# Minibinder edits against ubiquinone biosynthesis O-methyltransferase

A phenylalanine on a strand is the only aromatic residue at this site on ubiquinone biosynthesis O-methyltransferase. The site also takes in nearby loops and a helical stretch rich in leucine and glycine, with a few charged side chains.

Target sequence: MSDATTDTPSNTSGGQTIRPEEAAHFGRLARDWWDPKGSSAMLHKLNPVRLEFLRDAIDVHWAGDIRNARPLAGKSALDVGCGAGLLCEPLARMGAQVTGVDAAPENVAAASVHAEGVGLDIRYMAGEIGSLDIGTFDLVTAMEVVEHVADKAAFVRELAARLADDGLMVLSTPNRTPQSRLLMIGAAEGLGMIPKGTHHWDDFIMPGELGDLLSEAGLSMGEPRGIGFSPMKGLHLGDDMSLNYIVTARKA

Starting minibinder, 68 residues: MSEIEKRLKGMDEDELHDAFMKGLYRLRENGNDEEAFEIIRIVMKKYFDDEYVEEVLQSEKFQEFIMN

Co-folded model of the target and the binder:
Amino acid sequence: MSDATTDTPSNTSGGQTIRPEEAAHFGRLARDWWDPKGSSAMLHKLNPVRLEFLRDAIDVHWAGDIRNARPLAGKSALDVGCGAGLLCEPLARMGAQVTGVDAAPENVAAASVHAEGVGLDIRYMAGEIGSLDIGTFDLVTAMEVVEHVADKAAFVRELAARLADDGLMVLSTPNRTPQSRLLMIGAAEGLGMIPKGTHHWDDFIMPGELGDLLSEAGLSMGEPRGIGFSPMKGLHLGDDMSLNYIVTARKA
Amino acid sequence: MSEIEKRLKGMDEDELHDAFMKGLYRLRENGNDEEAFEIIRIVMKKYFDDEYVEEVLQSEKFQEFIMN
């Protein structure tokens, strides 16, 4: 049924016309991504906590009112590693002009289908940020991306190049600890929360290492927070970074 | 110190991780494998506090894993 021979995509996702069978395929991928019980269930559980950190960071950075429903009105935002847009859409609802970038064209197509279906105007682009002419942004987010990148220093420099002088960057990533090795690789894969082989623990980044990468790119790192779990609180922000951390950065 | 604790004593992080992974696979094969369960418990207690470890091991998610 599918015609896989008709599309040899370029680095910039040159194919803008989607065949009906490809549109149906990307619609199914979008529904799975956006299903809280689908293959991305963990991201759906993490998203409210990431947005809690992000909203506080936005209000602190731009001296905003926490009751403002559109704290990013008039601002531009770039989400790198955007997947199917789970963070891009909340950012757009906060008032930002949002650009989402992901290396996988399938993810970008699924994100576009979903955003159109809910009436959000978000610019999605497939490719690596170093090869895209996208300008600079007031907010740059890169959640759970840097650990997958081969040249982390080059990647961080490319993020910094997209950050406006008065901009805010927010990053999250697994921490390289014995705890994360046991739980994020062994138990998470074993419990079916993520596909087997999703992570290589050696690629995880300690906060000091990320701070060095950011500093070499002309950025200063804020105080990191971790995301933990307890039965009383569920997933929550805290000081325990034994598994992961989320942190701000800005021009030094 | 239990016999399992004695076997795990002195293992480095790579060896403990390997023991942990083997314990998980053994439990998935046989959810009543008490030795595998205890290996998992002891390795986790090296890196996490006791209350958290018991909470994880009693969780529905972990129990679903071993029930497969």

All structures and outcomes here are computed predictions, and none has been measured in a lab. Each mutant is made from and compared with the working design, the best one so far. The starting design has no reliably predicted position on the target.

Mutant 1. The binder edits Y47T, F48H and F62S leave computed binding about the same. They replace large aromatic side chains in helix 3, the following loop and helix 5 with smaller, more polar ones. Neither version docks convincingly, so there are no contacts to interpret, and the edits are dropped.

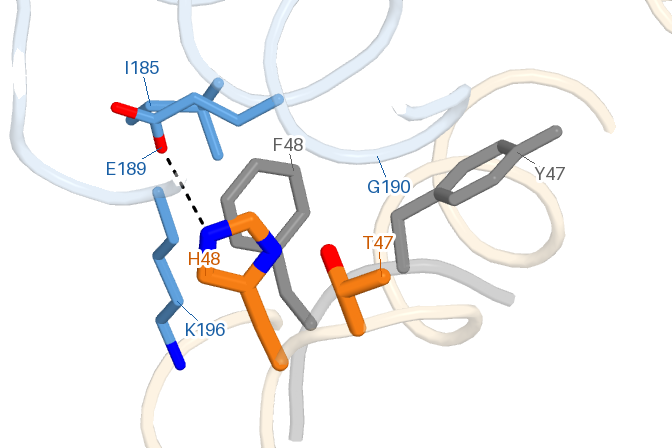
Binder edits F48H and Y47T near target I185, E189, G190 and K196, with the old binder laid onto the new pose, old side chains gray, new ones orange and target residues blue. Here and below, any dashes link polar atoms that lie close in one sampled model; the text goes by what most predictions agree on, which may be fewer bonds.

Mutant 2. Y47R, F48M and K61A are predicted to impair binding. Aromatic rings in helix 3 and the adjoining loop give way to flexible side chains, one of them charged, while helix 5 loses a lysine. The binder's placement is still uncertain, which leaves the decline unexplained. The starting sequence remains the working design.

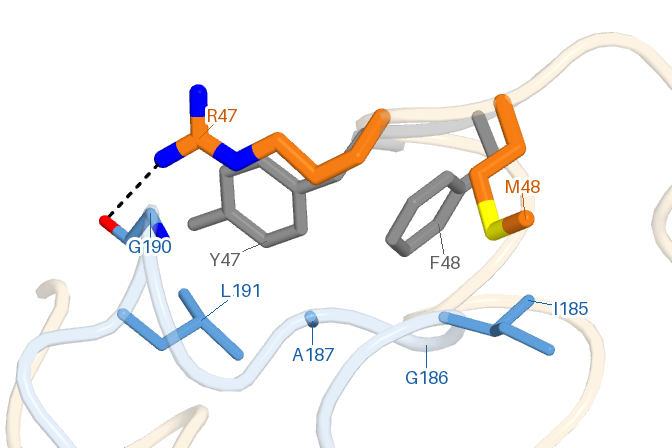
Binder edits Y47R and F48M near target I185, G186, A187, G190 and L191, with the old binder overlaid on the new pose.

Mutant 3. With H17F and Y52F, predicted affinity is higher. The binder now takes up a defined position: F17 in helix 2 lies against target R181, and F52 in helix 4 meets target L183 and F229. Both edits keep a ring while removing polar atoms, which plausibly suits the leucine, the phenylalanine and the hydrocarbon stem of the arginine. Their shares cannot be separated, and both are kept.

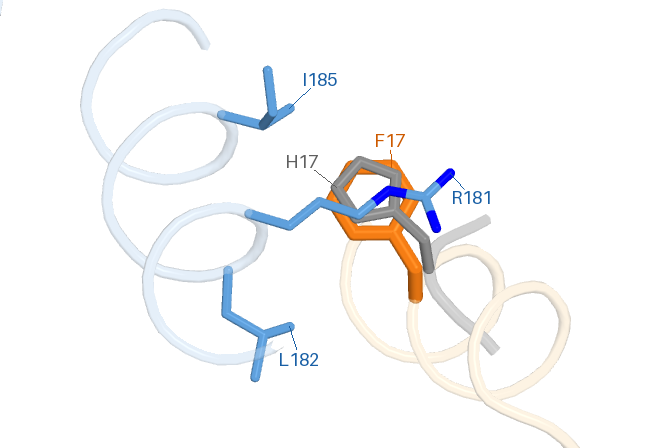
Binder edit H17F with target R181, L182 and I185.

Mutant 4. Y47F and V56F make the modelled interaction much stronger. In helix 3, F47 rests on target P178, Q179 and L182 as the tyrosine does, and adds a backbone hydrogen bond to Q179. In helix 4, valine makes no lasting contact, whereas the larger F56 reaches target L183, A187 and L191. Covering that nonpolar patch is a likely benefit, though either edit could contribute. Binder R28 loses its hydrogen bond to the backbone of target G190. Both edits join the working design.

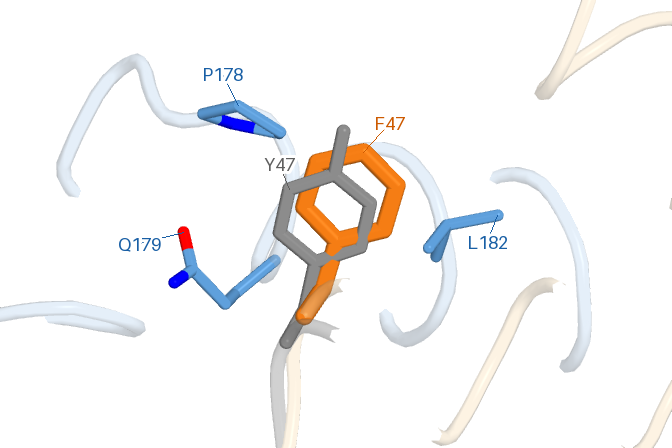
Binder edit Y47F beside target P178, Q179 and L182.

Mutant 5. After F20Y, K22E and S59M, computed binding goes up. Y20 in helix 2 keeps the ring's contacts with target L182 and G186, gives up A187, and hydrogen bonds to the L182 backbone, presumably through its new hydroxyl. In a binder loop, M59 reaches target F229 and P231, where serine has no stable partner, and binder F52 gains target S230. Position 22 stays out of contact, so the other edits are the likelier contributors. All three are carried forward.

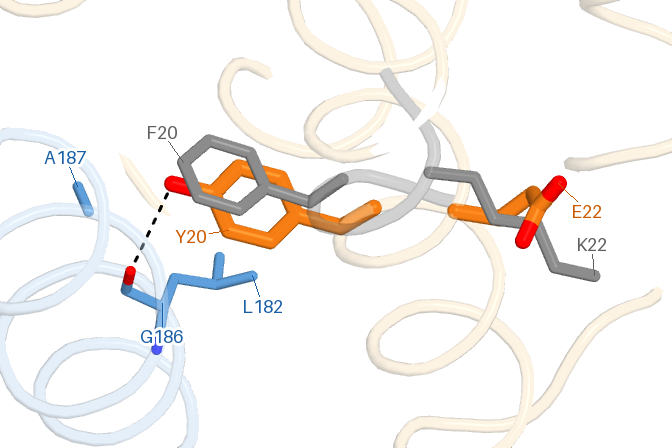
Binder edits F20Y and K22E with target L182, G186 and A187.

Mutant 6. N32G, K61E and F65S are together predicted to be helpful. Loop position 32 has no regular target partner before or after. In helix 5, E61 only grazes target M193, against which the lysine rests, and S65 keeps the phenylalanine's contact with target L191. Elsewhere, binder R28 gains target L191 and binder F56 loses target A187. These shifts do not clearly account for the gain. The working design takes all three edits.

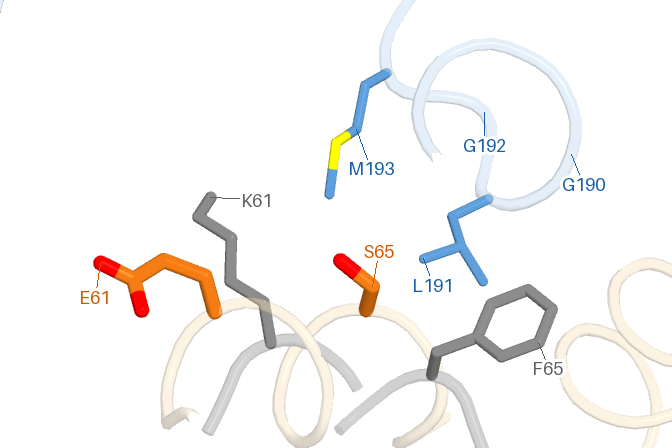
Binder edits F65S and K61E with target G190, L191, G192 and M193.

Mutant 7. Y25K and F47Y leave predicted affinity essentially unchanged. Y25 in helix 2 only brushes target G190 and K196, so little is lost when lysine makes no lasting contact. Y47 matches the phenylalanine's contacts with target P178, Q179 and L182, including the backbone hydrogen bond. Position 47 seems to accept either ring, which hints that V56F matters more in mutant 4. Neither edit is adopted.

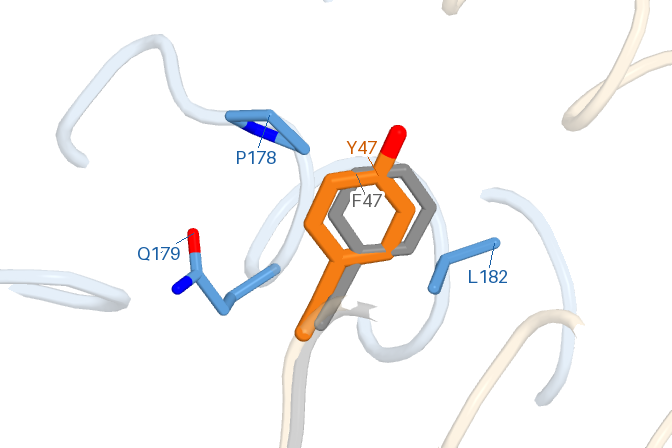
Binder edit F47Y beside target P178, Q179 and L182.

Mutant 8. With F48S and E61N, computed binding goes down sharply. From its loop, binder F48 lies across target Q179, L182 and L183, while serine just skims Q179 and reaches neither leucine. N61 gives up a faint contact with target M193. Losing the ring's nonpolar cover is the more evident explanation, although the lost charge at position 61 may also count. The working design stands.

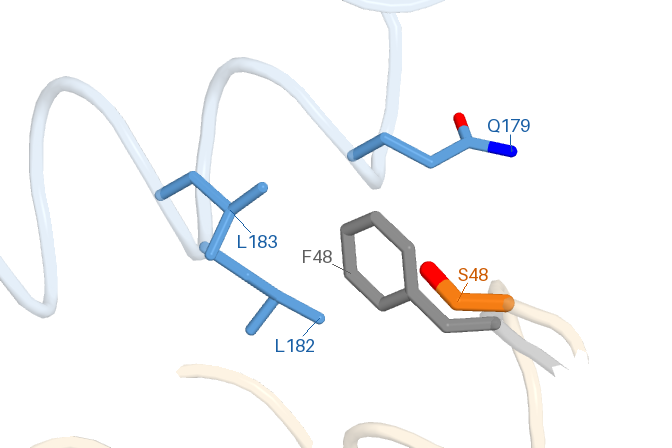
Binder edit F48S with target Q179, L182 and L183.

Mutant 9. Y20F and E34P weaken the modelled interaction. F20 still meets target L182 and G186 and regains A187, but the hydrogen bond to the L182 backbone disappears. Along the same binder helix, F17 loses target L182 and L24 loses target G186. Position 34 stays off the interface, yet proline could disturb helix 3. The result fits a useful role for the tyrosine hydroxyl without isolating it, and both edits are dropped.

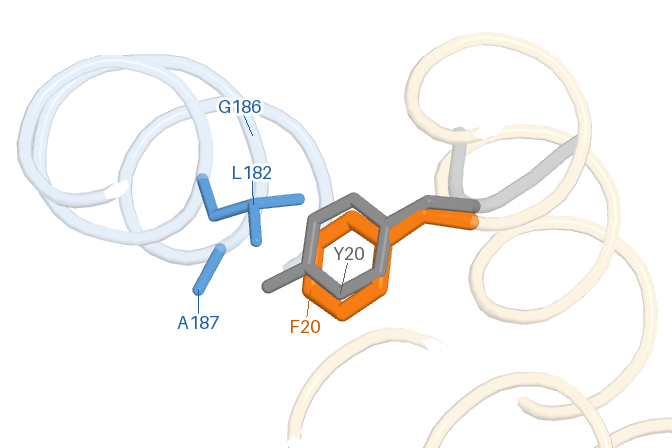
Binder edit Y20F with target L182, G186 and A187.

Mutant 10. Y25D, V43M and F56P are predicted to impair binding severely. The binder no longer has a dependable placement. In the working design, Y25 brushes target G190 and K196, V43 in helix 3 sits against target L182, and F56 covers target L183. Proline removes that ring and may distort helix 4, since it lacks the backbone NH that a helix uses for hydrogen bonding. The longer methionine or the charged aspartate could also be at fault. None is kept.

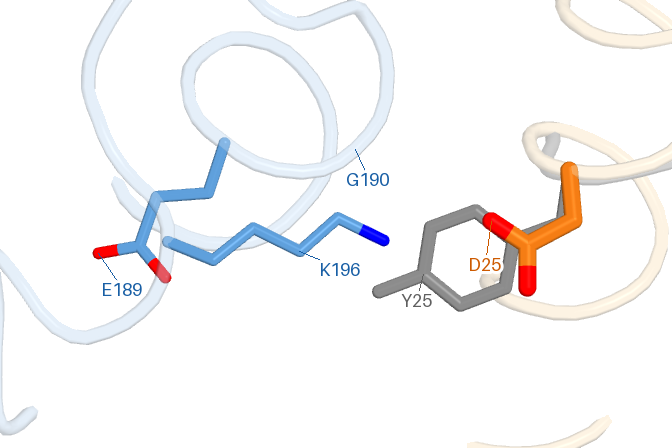
Binder edit Y25D near target E189, G190 and K196.

Mutant 11. With M59S and S65F, predicted affinity is lower. The short serine gives up methionine's hold on target F229 and P231. F65 keeps target L191 and adds G190, but binder R28 loses L191 and binder F17 loses target L182. Each edit reverses part of an earlier gain, which suggests that nonpolar bulk is more useful at position 59 than at 65. The working design retains M59 and S65.

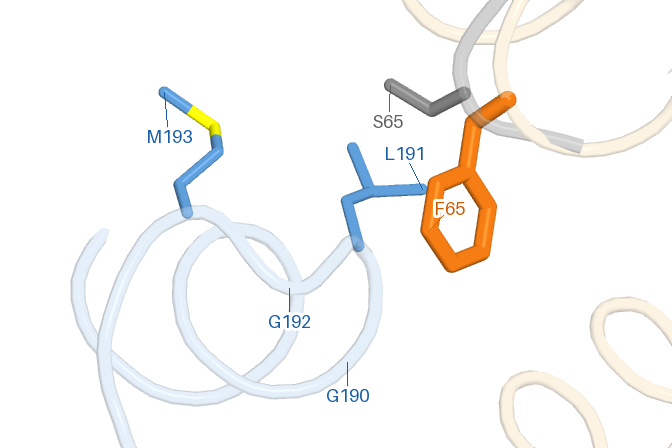
Binder edit S65F with target G190, L191, G192 and M193.

Mutant 12. Y20L, F52D and E55R are predicted to be very harmful. No trustworthy pose remains, so only the old contacts offer clues. Leucine has no hydroxyl to bond with the backbone of target L182. Aspartate puts a charge where binder F52 nestles among target L183, F229, S230 and P231, probably a costly move on a mostly nonpolar surface. E55R reverses the charge of a helix 4 residue that leans on target P231. All three are discarded.

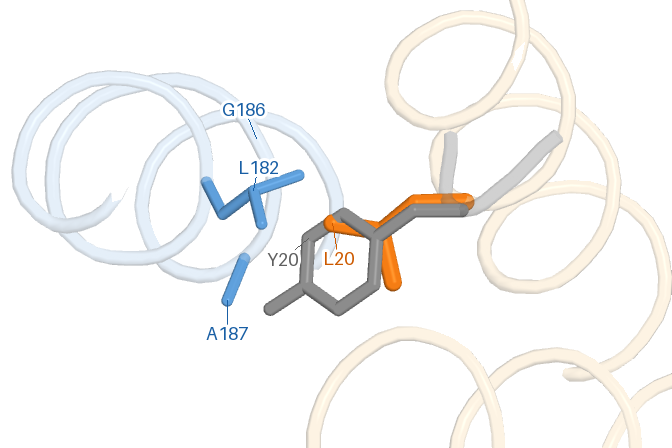
Binder edit Y20L with target L182, G186 and A187.

Mutant 13. M21G, F47D and E55F bring computed binding down. In helix 2, M21 covers target G186, whereas glycine only grazes G190. D47 keeps target Q179, L182 and the backbone hydrogen bond but loses P178. F55 extends the glutamate's contact with target P231 to F229 and S230, while binder F52 loses P231. Helix 2 also seems to shift: binder L24 trades target G186 for A187, F17 loses target L182, and Y25 and R28 gain hydrogen bonds to the target backbone at G190 and L191, respectively. The new contacts apparently fail to repay the lost nonpolar fit, and the edits are not adopted.

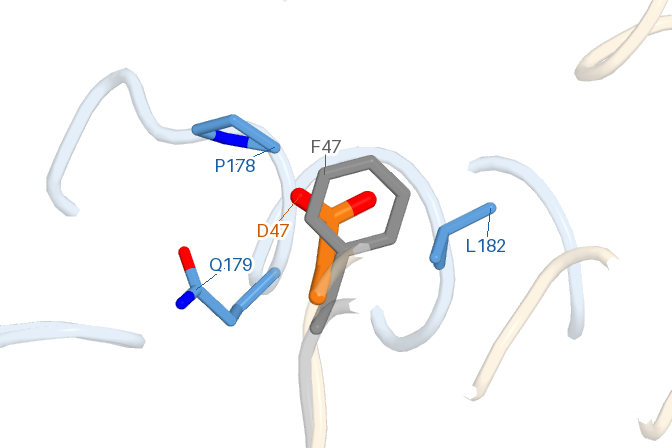
Binder edit F47D beside target P178, Q179 and L182.

Mutant 14. After D14S and E61Q, the modelled interaction gets much weaker. D14 in helix 2 forms a salt bridge with target R181, which the neutral serine scarcely reaches. Q61 skims target M193 just as glutamate does, and binder R28 gains a hydrogen bond to the backbone of target G190. The broken salt bridge is the likeliest cause, though here, as in mutant 8, position 61 also loses its charge. The working design is unchanged.

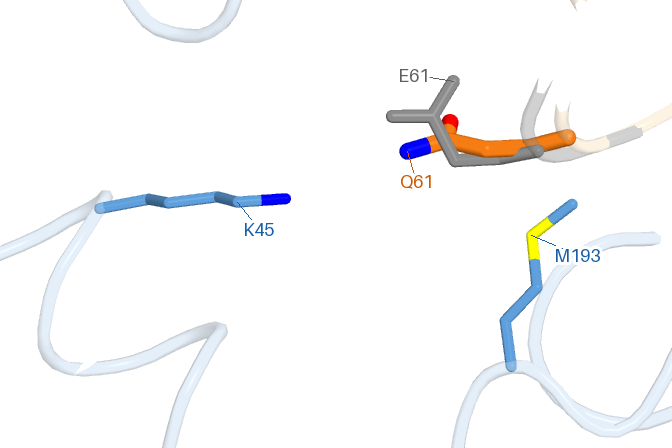
Binder edit E61Q with target K45 and M193.

Mutant 15. F17H and R28I give a far lower predicted affinity. Binder F17 spans target R181, L182 and G186, but the smaller, more polar histidine holds only R181. Further along helix 2, I28 meets target G190 in place of the arginine's contact with L191. The result agrees with mutant 3 in favoring phenylalanine over histidine, although neither tests that edit alone. Both edits are dropped.

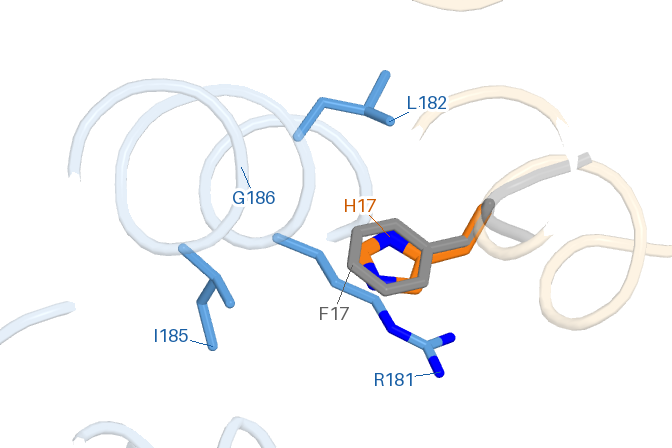
Binder edit F17H with target R181, L182, I185 and G186.

Mutant 16. F17L and F56V are predicted to impair binding greatly. The binder cannot be placed reliably once it loses both the F17 ring over target R181, L182 and G186 and the F56 ring on target L183. Leucine and valine are still nonpolar, so size or flat aromatic shape probably matters at one or both positions. Neither edit is kept.

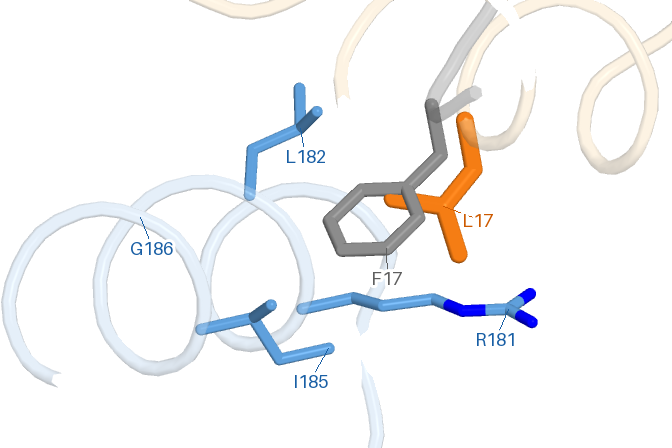
Binder edit F17L with target R181, L182, I185 and G186.

The best design overall is mutant 6, which carries H17F, F20Y, K22E, N32G, Y47F, Y52F, V56F, S59M, K61E and F65S. Its predicted binding is far stronger than that of the starting design, and its interface is modelled with confidence.

Final sequence: MSEIEKRLKGMDEDELFDAYMEGLYRLRENGGDEEAFEIIRIVMKKFFDDEFVEEFLQMEEFQESIMN

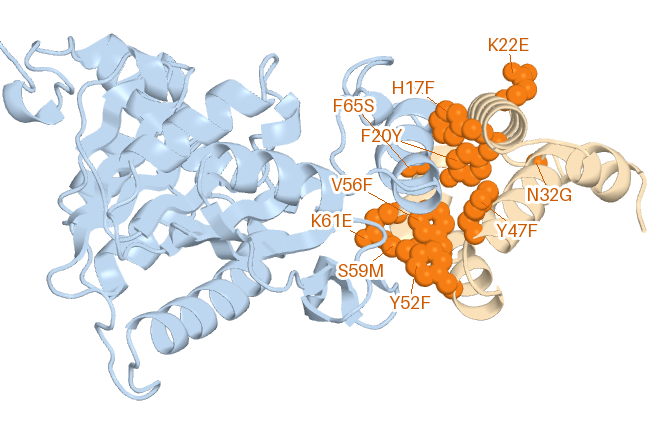
The whole final complex, with the target pale blue, the binder pale orange and side chains that differ from the start as orange spheres.

The predictions favor a binder that lays aromatic rings around target L182 and L183 and extends that nonpolar cover to F229 and P231. Because the edits come in groups, each positional preference is an inference. On the binder, the pattern is phenylalanine at 17, 48, 52 and 56, phenylalanine or tyrosine at 47, and a long nonpolar side chain such as methionine at 59. Binder M21 and L24 cover the glycine-rich part of the target helix, and V43 adds cover on target L182.

The favored polar anchors are binder D14, paired with target R181, and Y20, bonded to the backbone of target L182. Serine suffices at binder position 65, and glutamate is worth keeping at 61 despite its faint contact. The predictions argue against shrinking the interface rings, replacing them with polar or charged side chains, removing the acid opposite the target arginine, and putting proline in the binder's helices.